Student: This site mixes exposed tryptophans and prolines with acidic and basic side chains, mostly on strands. How does a binder cover the greasy parts without stranding the charges? The target is a cupin domain-containing protein from Pseudomonadota, and the binder is a nanobody.

Target: MKVAFNAGGRVGIWECQPGGWPVVDRPDTEIAYILSGVADITDSDGIVRTISGGDMLILPPGWSGRWDVKETVRKFYAIY

Starting nanobody: QVQLVESGGGSVQAGGSLRLSCAASGNIRRLQVVGWFRQGPGKEREGVASIFTKVGETYYTDSVKGRFTISQDNAKNTIYLQMNSLKPEDTAMYFCAGSTYSGGPGFNGADYDYWGRGTQVTVSS

Predicted structure:
């Protein structure tokens, strides 16, 4: 896989073992296709969305929340 | 763009302490996480500790948990790594790194966009 820097974006395959971390006021858009695994995505108002293989995730600029990976997640993502 | 400059490295005897500093400048408001990484002789670079600067949450690898503390001073735009009870195996070049992407607990170097040049830590037995 190659990363192209001409537009300042980021594309890749990502993997993460179970665990959680915060996100505050995203400066960019992330679009991701979940290849496998299970995670809970919690918005700043407490709304939880569970994602798994086959799901598509969009996190817009300004988004705040939390990831909690329950089963190792692999995702194909683009950040722009 | 963000610039990161490490300082505070040096030589100490085993059991000693050092505090590393990472001074950040430029467009630092976009940073989500700052991490410390290290690369020992003949080893791959590995994560050590991370701090999610907007909320203050911190994470540590098992090998340093209880001995190292990451912290921040927002007035000085500086991230610190306090290293206590140092061991010869902590000998490494230590790097400060920053990312606008929050894609895990902060130990994956591939998630980091901005890197300092490193500061050497040498722990003698």

Tutor: We can judge each mutation against the parent sequence, the best nanobody so far. Both the structures and the binding verdicts drawn from them are computed, not measured. Numbering is sequential along each chain, with no antibody scheme.

Student: In CDR3, A110 only grazes the target's R10. Does A110G hurt or help binding?

Tutor: Neither, by prediction. Glycine still grazes R10, and although two packing contacts fade elsewhere, the methyl group seems dispensable.

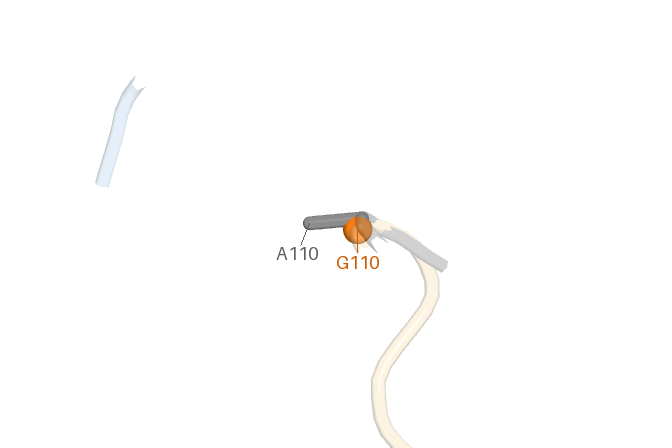
A110G, with no target residue near enough to draw; close-ups show old side chains gray, new ones orange and target residues blue. Dashes in these pictures mark polar contacts in a single prediction; the text counts only contacts that most of the models share.

Student: D113, also in CDR3, forms a salt bridge with the target's R10. With D113E, is the complex more or less stable?

Tutor: About equally stable in the model. The longer glutamate hardly reaches R10, while the binder's D111 gains contact with the target's M1. Keeping a charge does not guarantee keeping its bridge.

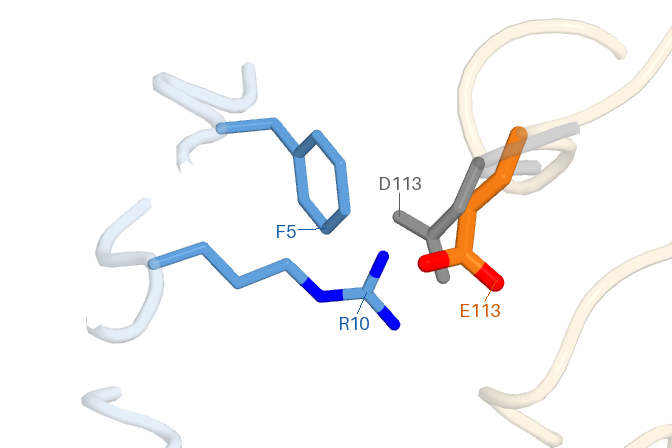
D113E beside the target's F5 and R10.

Student: R30 in CDR1 rests against the target's P27. Is the R30K version a better binder?

Tutor: No, they are predicted to be on par. Lysine finds no lasting partner, so the proline contact probably matters little.

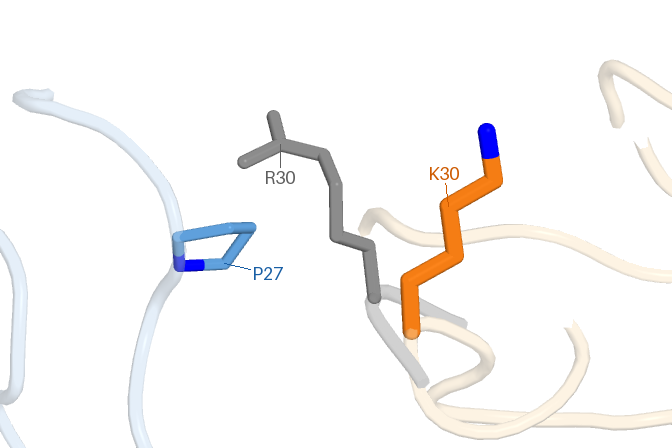
R30K beside the target's P27.

Student: G104 in CDR3 brushes the target's W14, C16 and W21. What does G104D do to affinity?

Tutor: It leaves predicted affinity about unchanged. Aspartate packs against C16 and the binder's R30 pairs with the target's D28, but the binder's Y101 and S102 lose hydrogen bonds. Gains and losses may cancel.

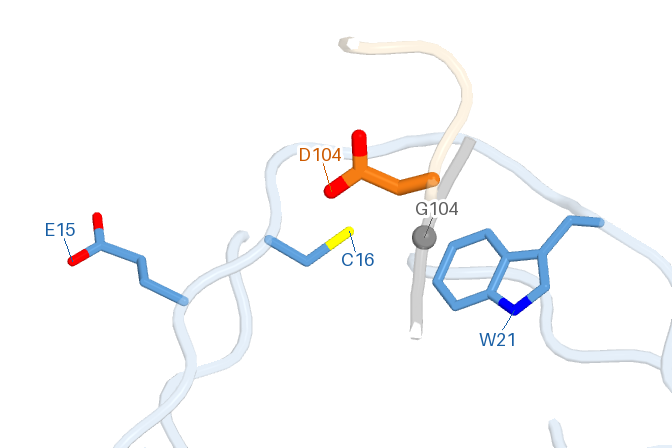
G104D beside the target's E15, C16 and W21.

Student: S102 in CDR3 hydrogen-bonds to the target's W21 and P22 backbone. Does S102D hurt or help?

Tutor: Neither, as modelled. Aspartate instead packs on the target's V23, bridges to R26 and hydrogen-bonds to W67. It also lies near the target's E30, whose like charge may offset those gains.

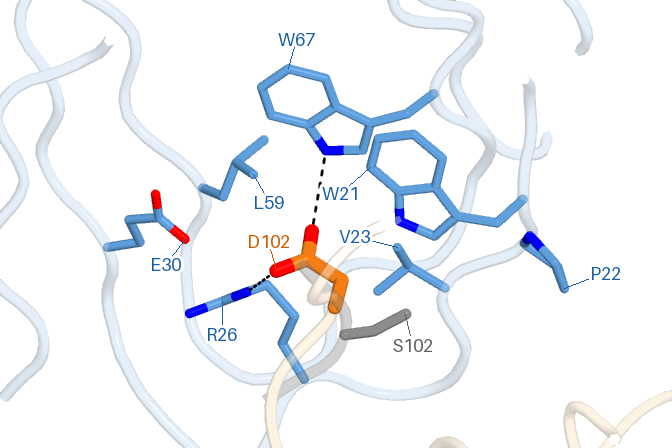
S102D amid the target's W21, P22, V23, R26, E30 and W67.

Student: Back to D113 and its bridge to the target's R10. How stable is the complex with D113N?

Tutor: Its computed stability is about the same, though asparagine makes no consistent contact. Two substitutions now suggest that this bridge is expendable.

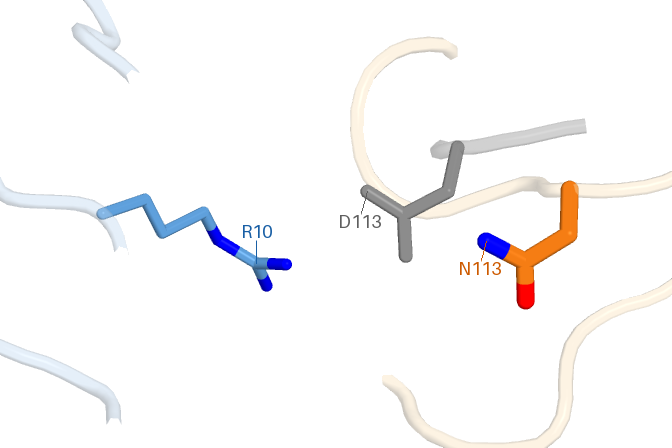
D113N beside the target's R10.

Student: Does R30Y, replacing the arginine against the target's P27, make a better binder?

Tutor: No, the predictions put them level. Tyrosine packs on P27 too, so neither charge nor a ring seems decisive here.

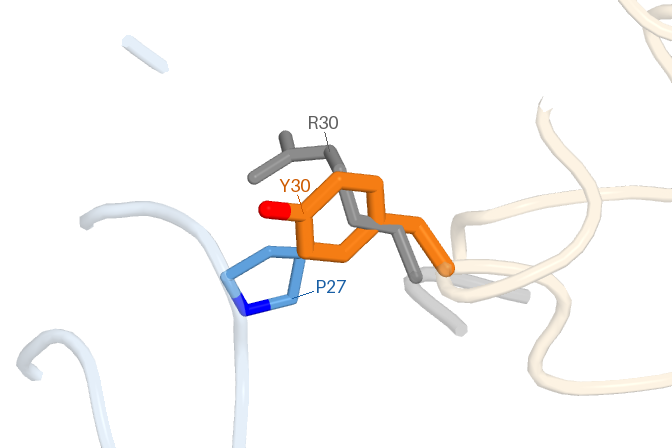
R30Y beside the target's P27.

Student: Q32 in CDR1 hydrogen-bonds to the backbone of the target's V24. What does Q32R do to affinity?

Tutor: It raises predicted affinity, so Q32R enters the parent sequence. Arginine keeps that bond, packs on V24 and forms a salt bridge with the target's D25. Its reach and charge plausibly suit this acidic loop, though the binder's Y101 also shifts its contacts toward the target's R26.

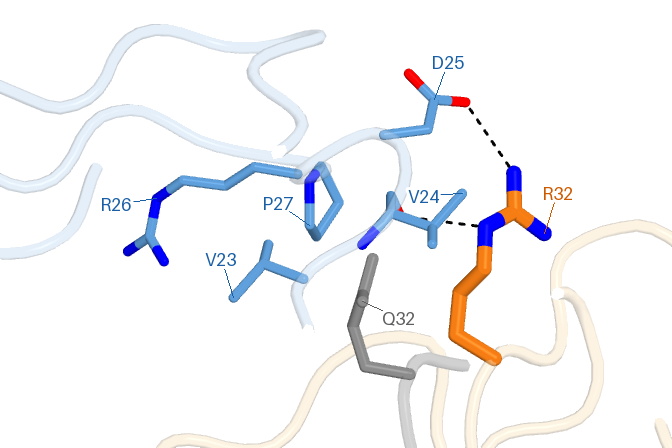
Q32R along the target's V23 to P27.

Student: Y101 in CDR3 now lies against the target's V23, R26 and P27, hydrogen-bonding to R26. Does Y101D hurt or help?

Tutor: It is predicted to hurt. Aspartate gains a salt bridge with the target's R10 but gives up the ring's packing, and the binder's R32 and Y59 lose contacts. One exposed ion pair probably cannot replace that much covered surface.

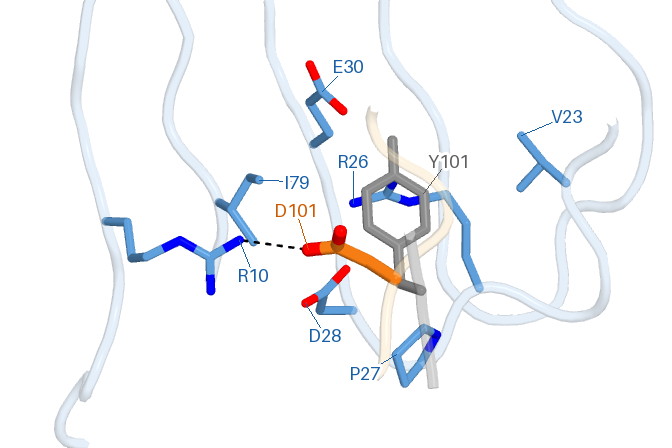
Y101D with the target's R10, V23, R26, P27 and I79.

Student: E57 in CDR2 packs on the target's P22 and pairs with its R66. Is the complex more or less stable with E57I?

Tutor: Less stable, by prediction. Isoleucine keeps the proline contact and loses only the salt bridge, which suggests that this charge pair does matter.

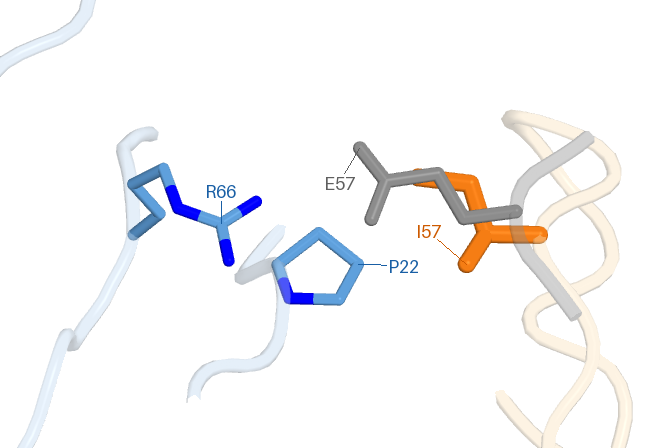
E57I beside the target's P22 and R66.

Student: Y59 in CDR2 covers the target's G20, W21 and P22 and hydrogen-bonds to the G20 backbone. Is Y59N a better binder?

Tutor: Yes, it is predicted to be, and joins the parent sequence. Asparagine keeps the bond and sheds the packing. Meanwhile the binder's S102 bonds to the target's P22 backbone and its P105 meets the target's C16, so the smaller residue may let CDR3 settle better.

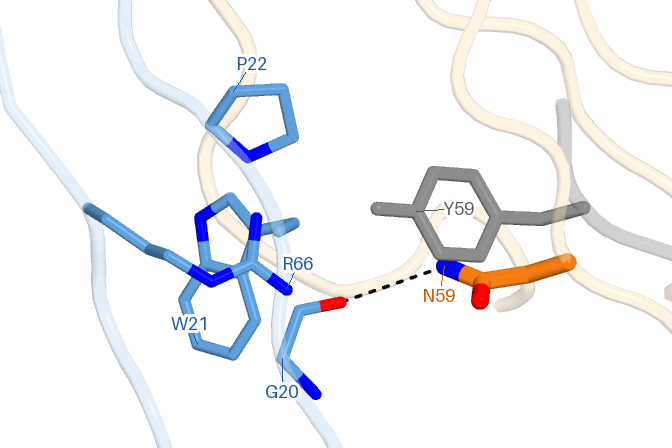
Y59N with the target's G20, W21, P22 and R66.

Student: G104 now skims the target's W14 and W21. What does G104I do to affinity?

Tutor: It lowers predicted affinity sharply. Isoleucine scarcely meets W21, while the binder's R32 loses its salt bridge and N59 and Y101 each lose a hydrogen bond. The side chain seems to disturb the fit without gaining useful packing.

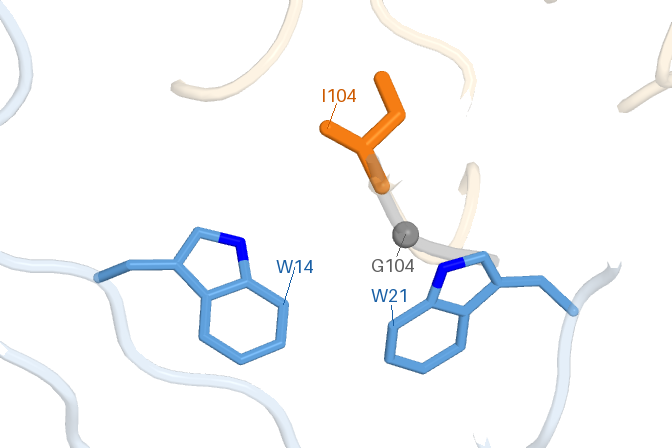
G104I beside the target's W14 and W21.

Student: Does G104M, an unbranched replacement for the same glycine, hurt or help?

Tutor: It hurts badly in the model. Methionine also just grazes the target's W21, and the same three interactions disappear, so branching alone cannot be the explanation.

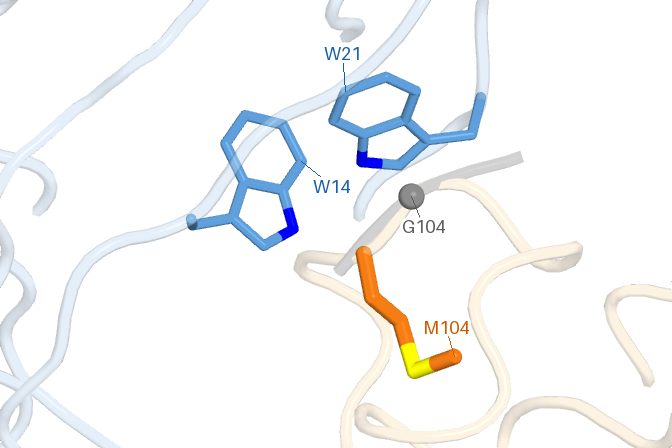
G104M beside the target's W14 and W21.

Student: F52 in CDR2 sits on the target's W21 and P22. How stable is the complex with F52N?

Tutor: Far less stable, by prediction, with no reliable binding arrangement from which to read contacts. Presumably a small polar amide cannot replace an aromatic ring against tryptophan and proline.

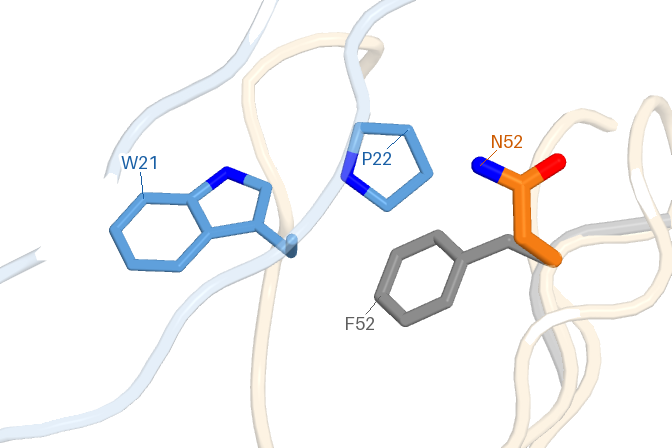
F52N laid onto the parent sequence's pose, beside the target's W21 and P22.

Student: G103 in CDR3 hydrogen-bonds through its backbone to the target's W14. Is G103Q a better binder?

Tutor: Yes, it is expected to bind better, and is carried forward. Glutamine packs on W14 and hydrogen-bonds to the target's K75, a chain with a polar tip apparently suiting this aromatic and basic patch. The binder's Y101 gains packing on the target's I79. The gain comes even though the binder's N59 loses its bond and R32 swaps its D25 salt bridge for a backbone bond.

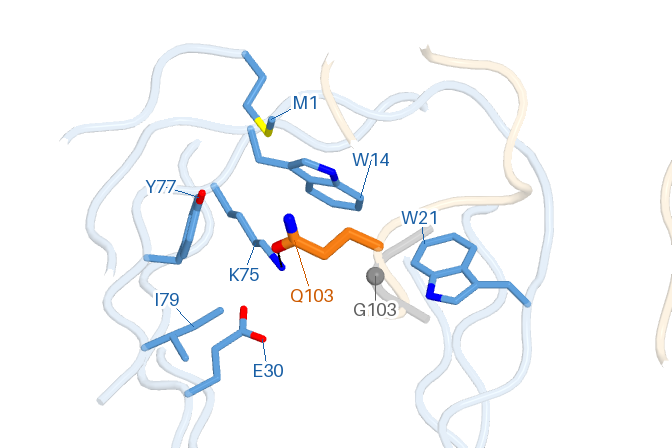
G103Q amid the target's W14, W21, K75, Y77 and I79.

Student: With that neighbor changed, G104 lightly touches the target's W14, C16 and W21. What does G104V do to affinity?

Tutor: It lowers predicted affinity. Valine only grazes W21, and the binder's P105 shifts from the target's G19 toward W14 and C16. Since aspartate was tolerated, albeit in an earlier parent sequence, size is probably not the whole story. Nonpolar side chains may distort this loop while finding little to pack against.

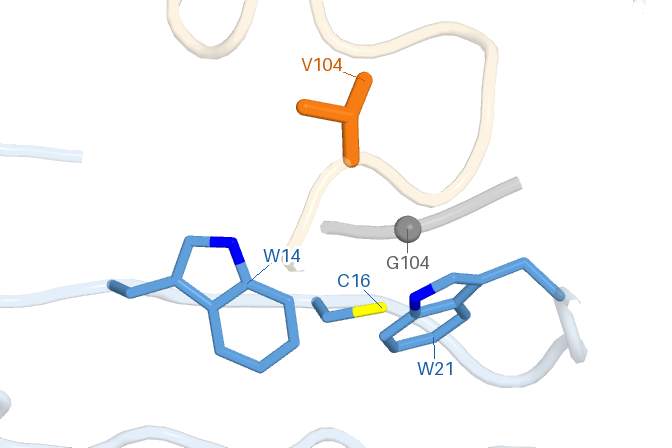
G104V beside the target's W14, C16 and W21.

Student: T100 in CDR3 has no lasting contact with the target. Does T100L hurt or help?

Tutor: It is predicted to help, and stays in the parent sequence. Leucine makes no lasting contact either, so its own contacts cannot explain the gain. The binder's Q103 now reaches the target's R10 and Y77, and R32 packs on the target's P27, hinting at an indirect effect on loop shape.

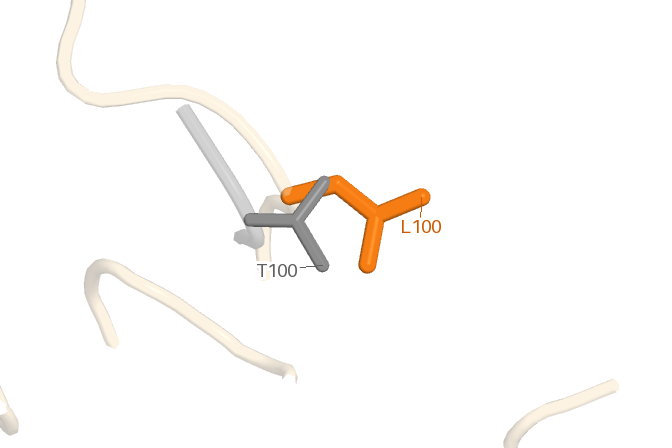
T100L, with no target residue near enough to draw.

Student: D111 in CDR3, initially paired with the target's R10, now hydrogen-bonds to its W14. Is the complex more or less stable with D111N?

Tutor: Much less stable, as computed. Asparagine merely brushes R10 and W14, and a new bond from the binder's Q103 backbone to W14 does not compensate. Carboxylate is probably the better acceptor for the tryptophan NH, and may also benefit from the nearby arginine.

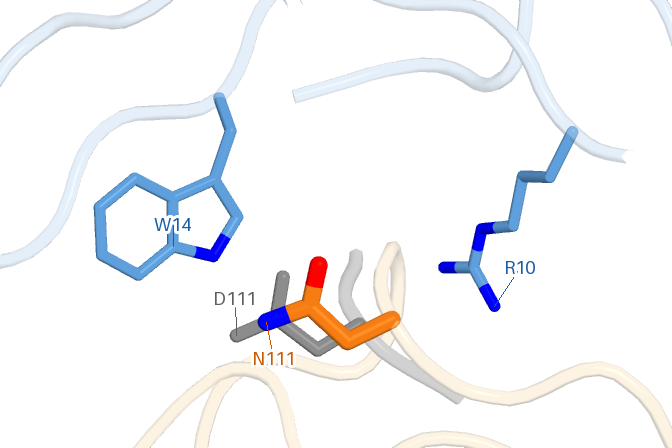
D111N beside the target's R10 and W14.

Student: Which design is best overall?

Tutor: The one carrying Q32R+Y59N+T100L+G103Q, predicted to bind far better than the start, with a confidently modelled interface.

Final nanobody: QVQLVESGGGSVQAGGSLRLSCAASGNIRRLRVVGWFRQGPGKEREGVASIFTKVGETNYTDSVKGRFTISQDNAKNTIYLQMNSLKPEDTAMYFCAGSLYSQGPGFNGADYDYWGRGTQVTVSS

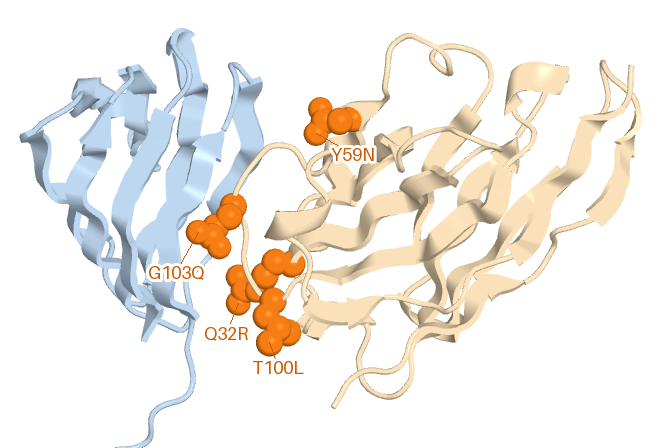
The whole final complex, with the target pale blue, the binder pale orange and side chains that differ from the start as orange spheres.

Student: So what does this target want from a binder?

Tutor: The predictions favor an aromatic ring at binder position 52 on the target's W21 and P22, and another at 101, finally against the target's R10 and I79. They favor acids at 57 and 111, facing the target's R66 and W14. Long polar side chains suit two places: arginine at 32 along the target's V24 to P27, and glutamine at 103 among its R10, W14 and Y77. Asparagine at 59 and leucine at 100 seem to help indirectly, while 30, 110 and 113 tolerate the changes tried.

They disfavor nonpolar replacements for the binder's G104, neutralizing E57 or D111, and trading the rings at 52 or 101 for small polar groups. A new salt bridge alone is no promise of better predicted binding.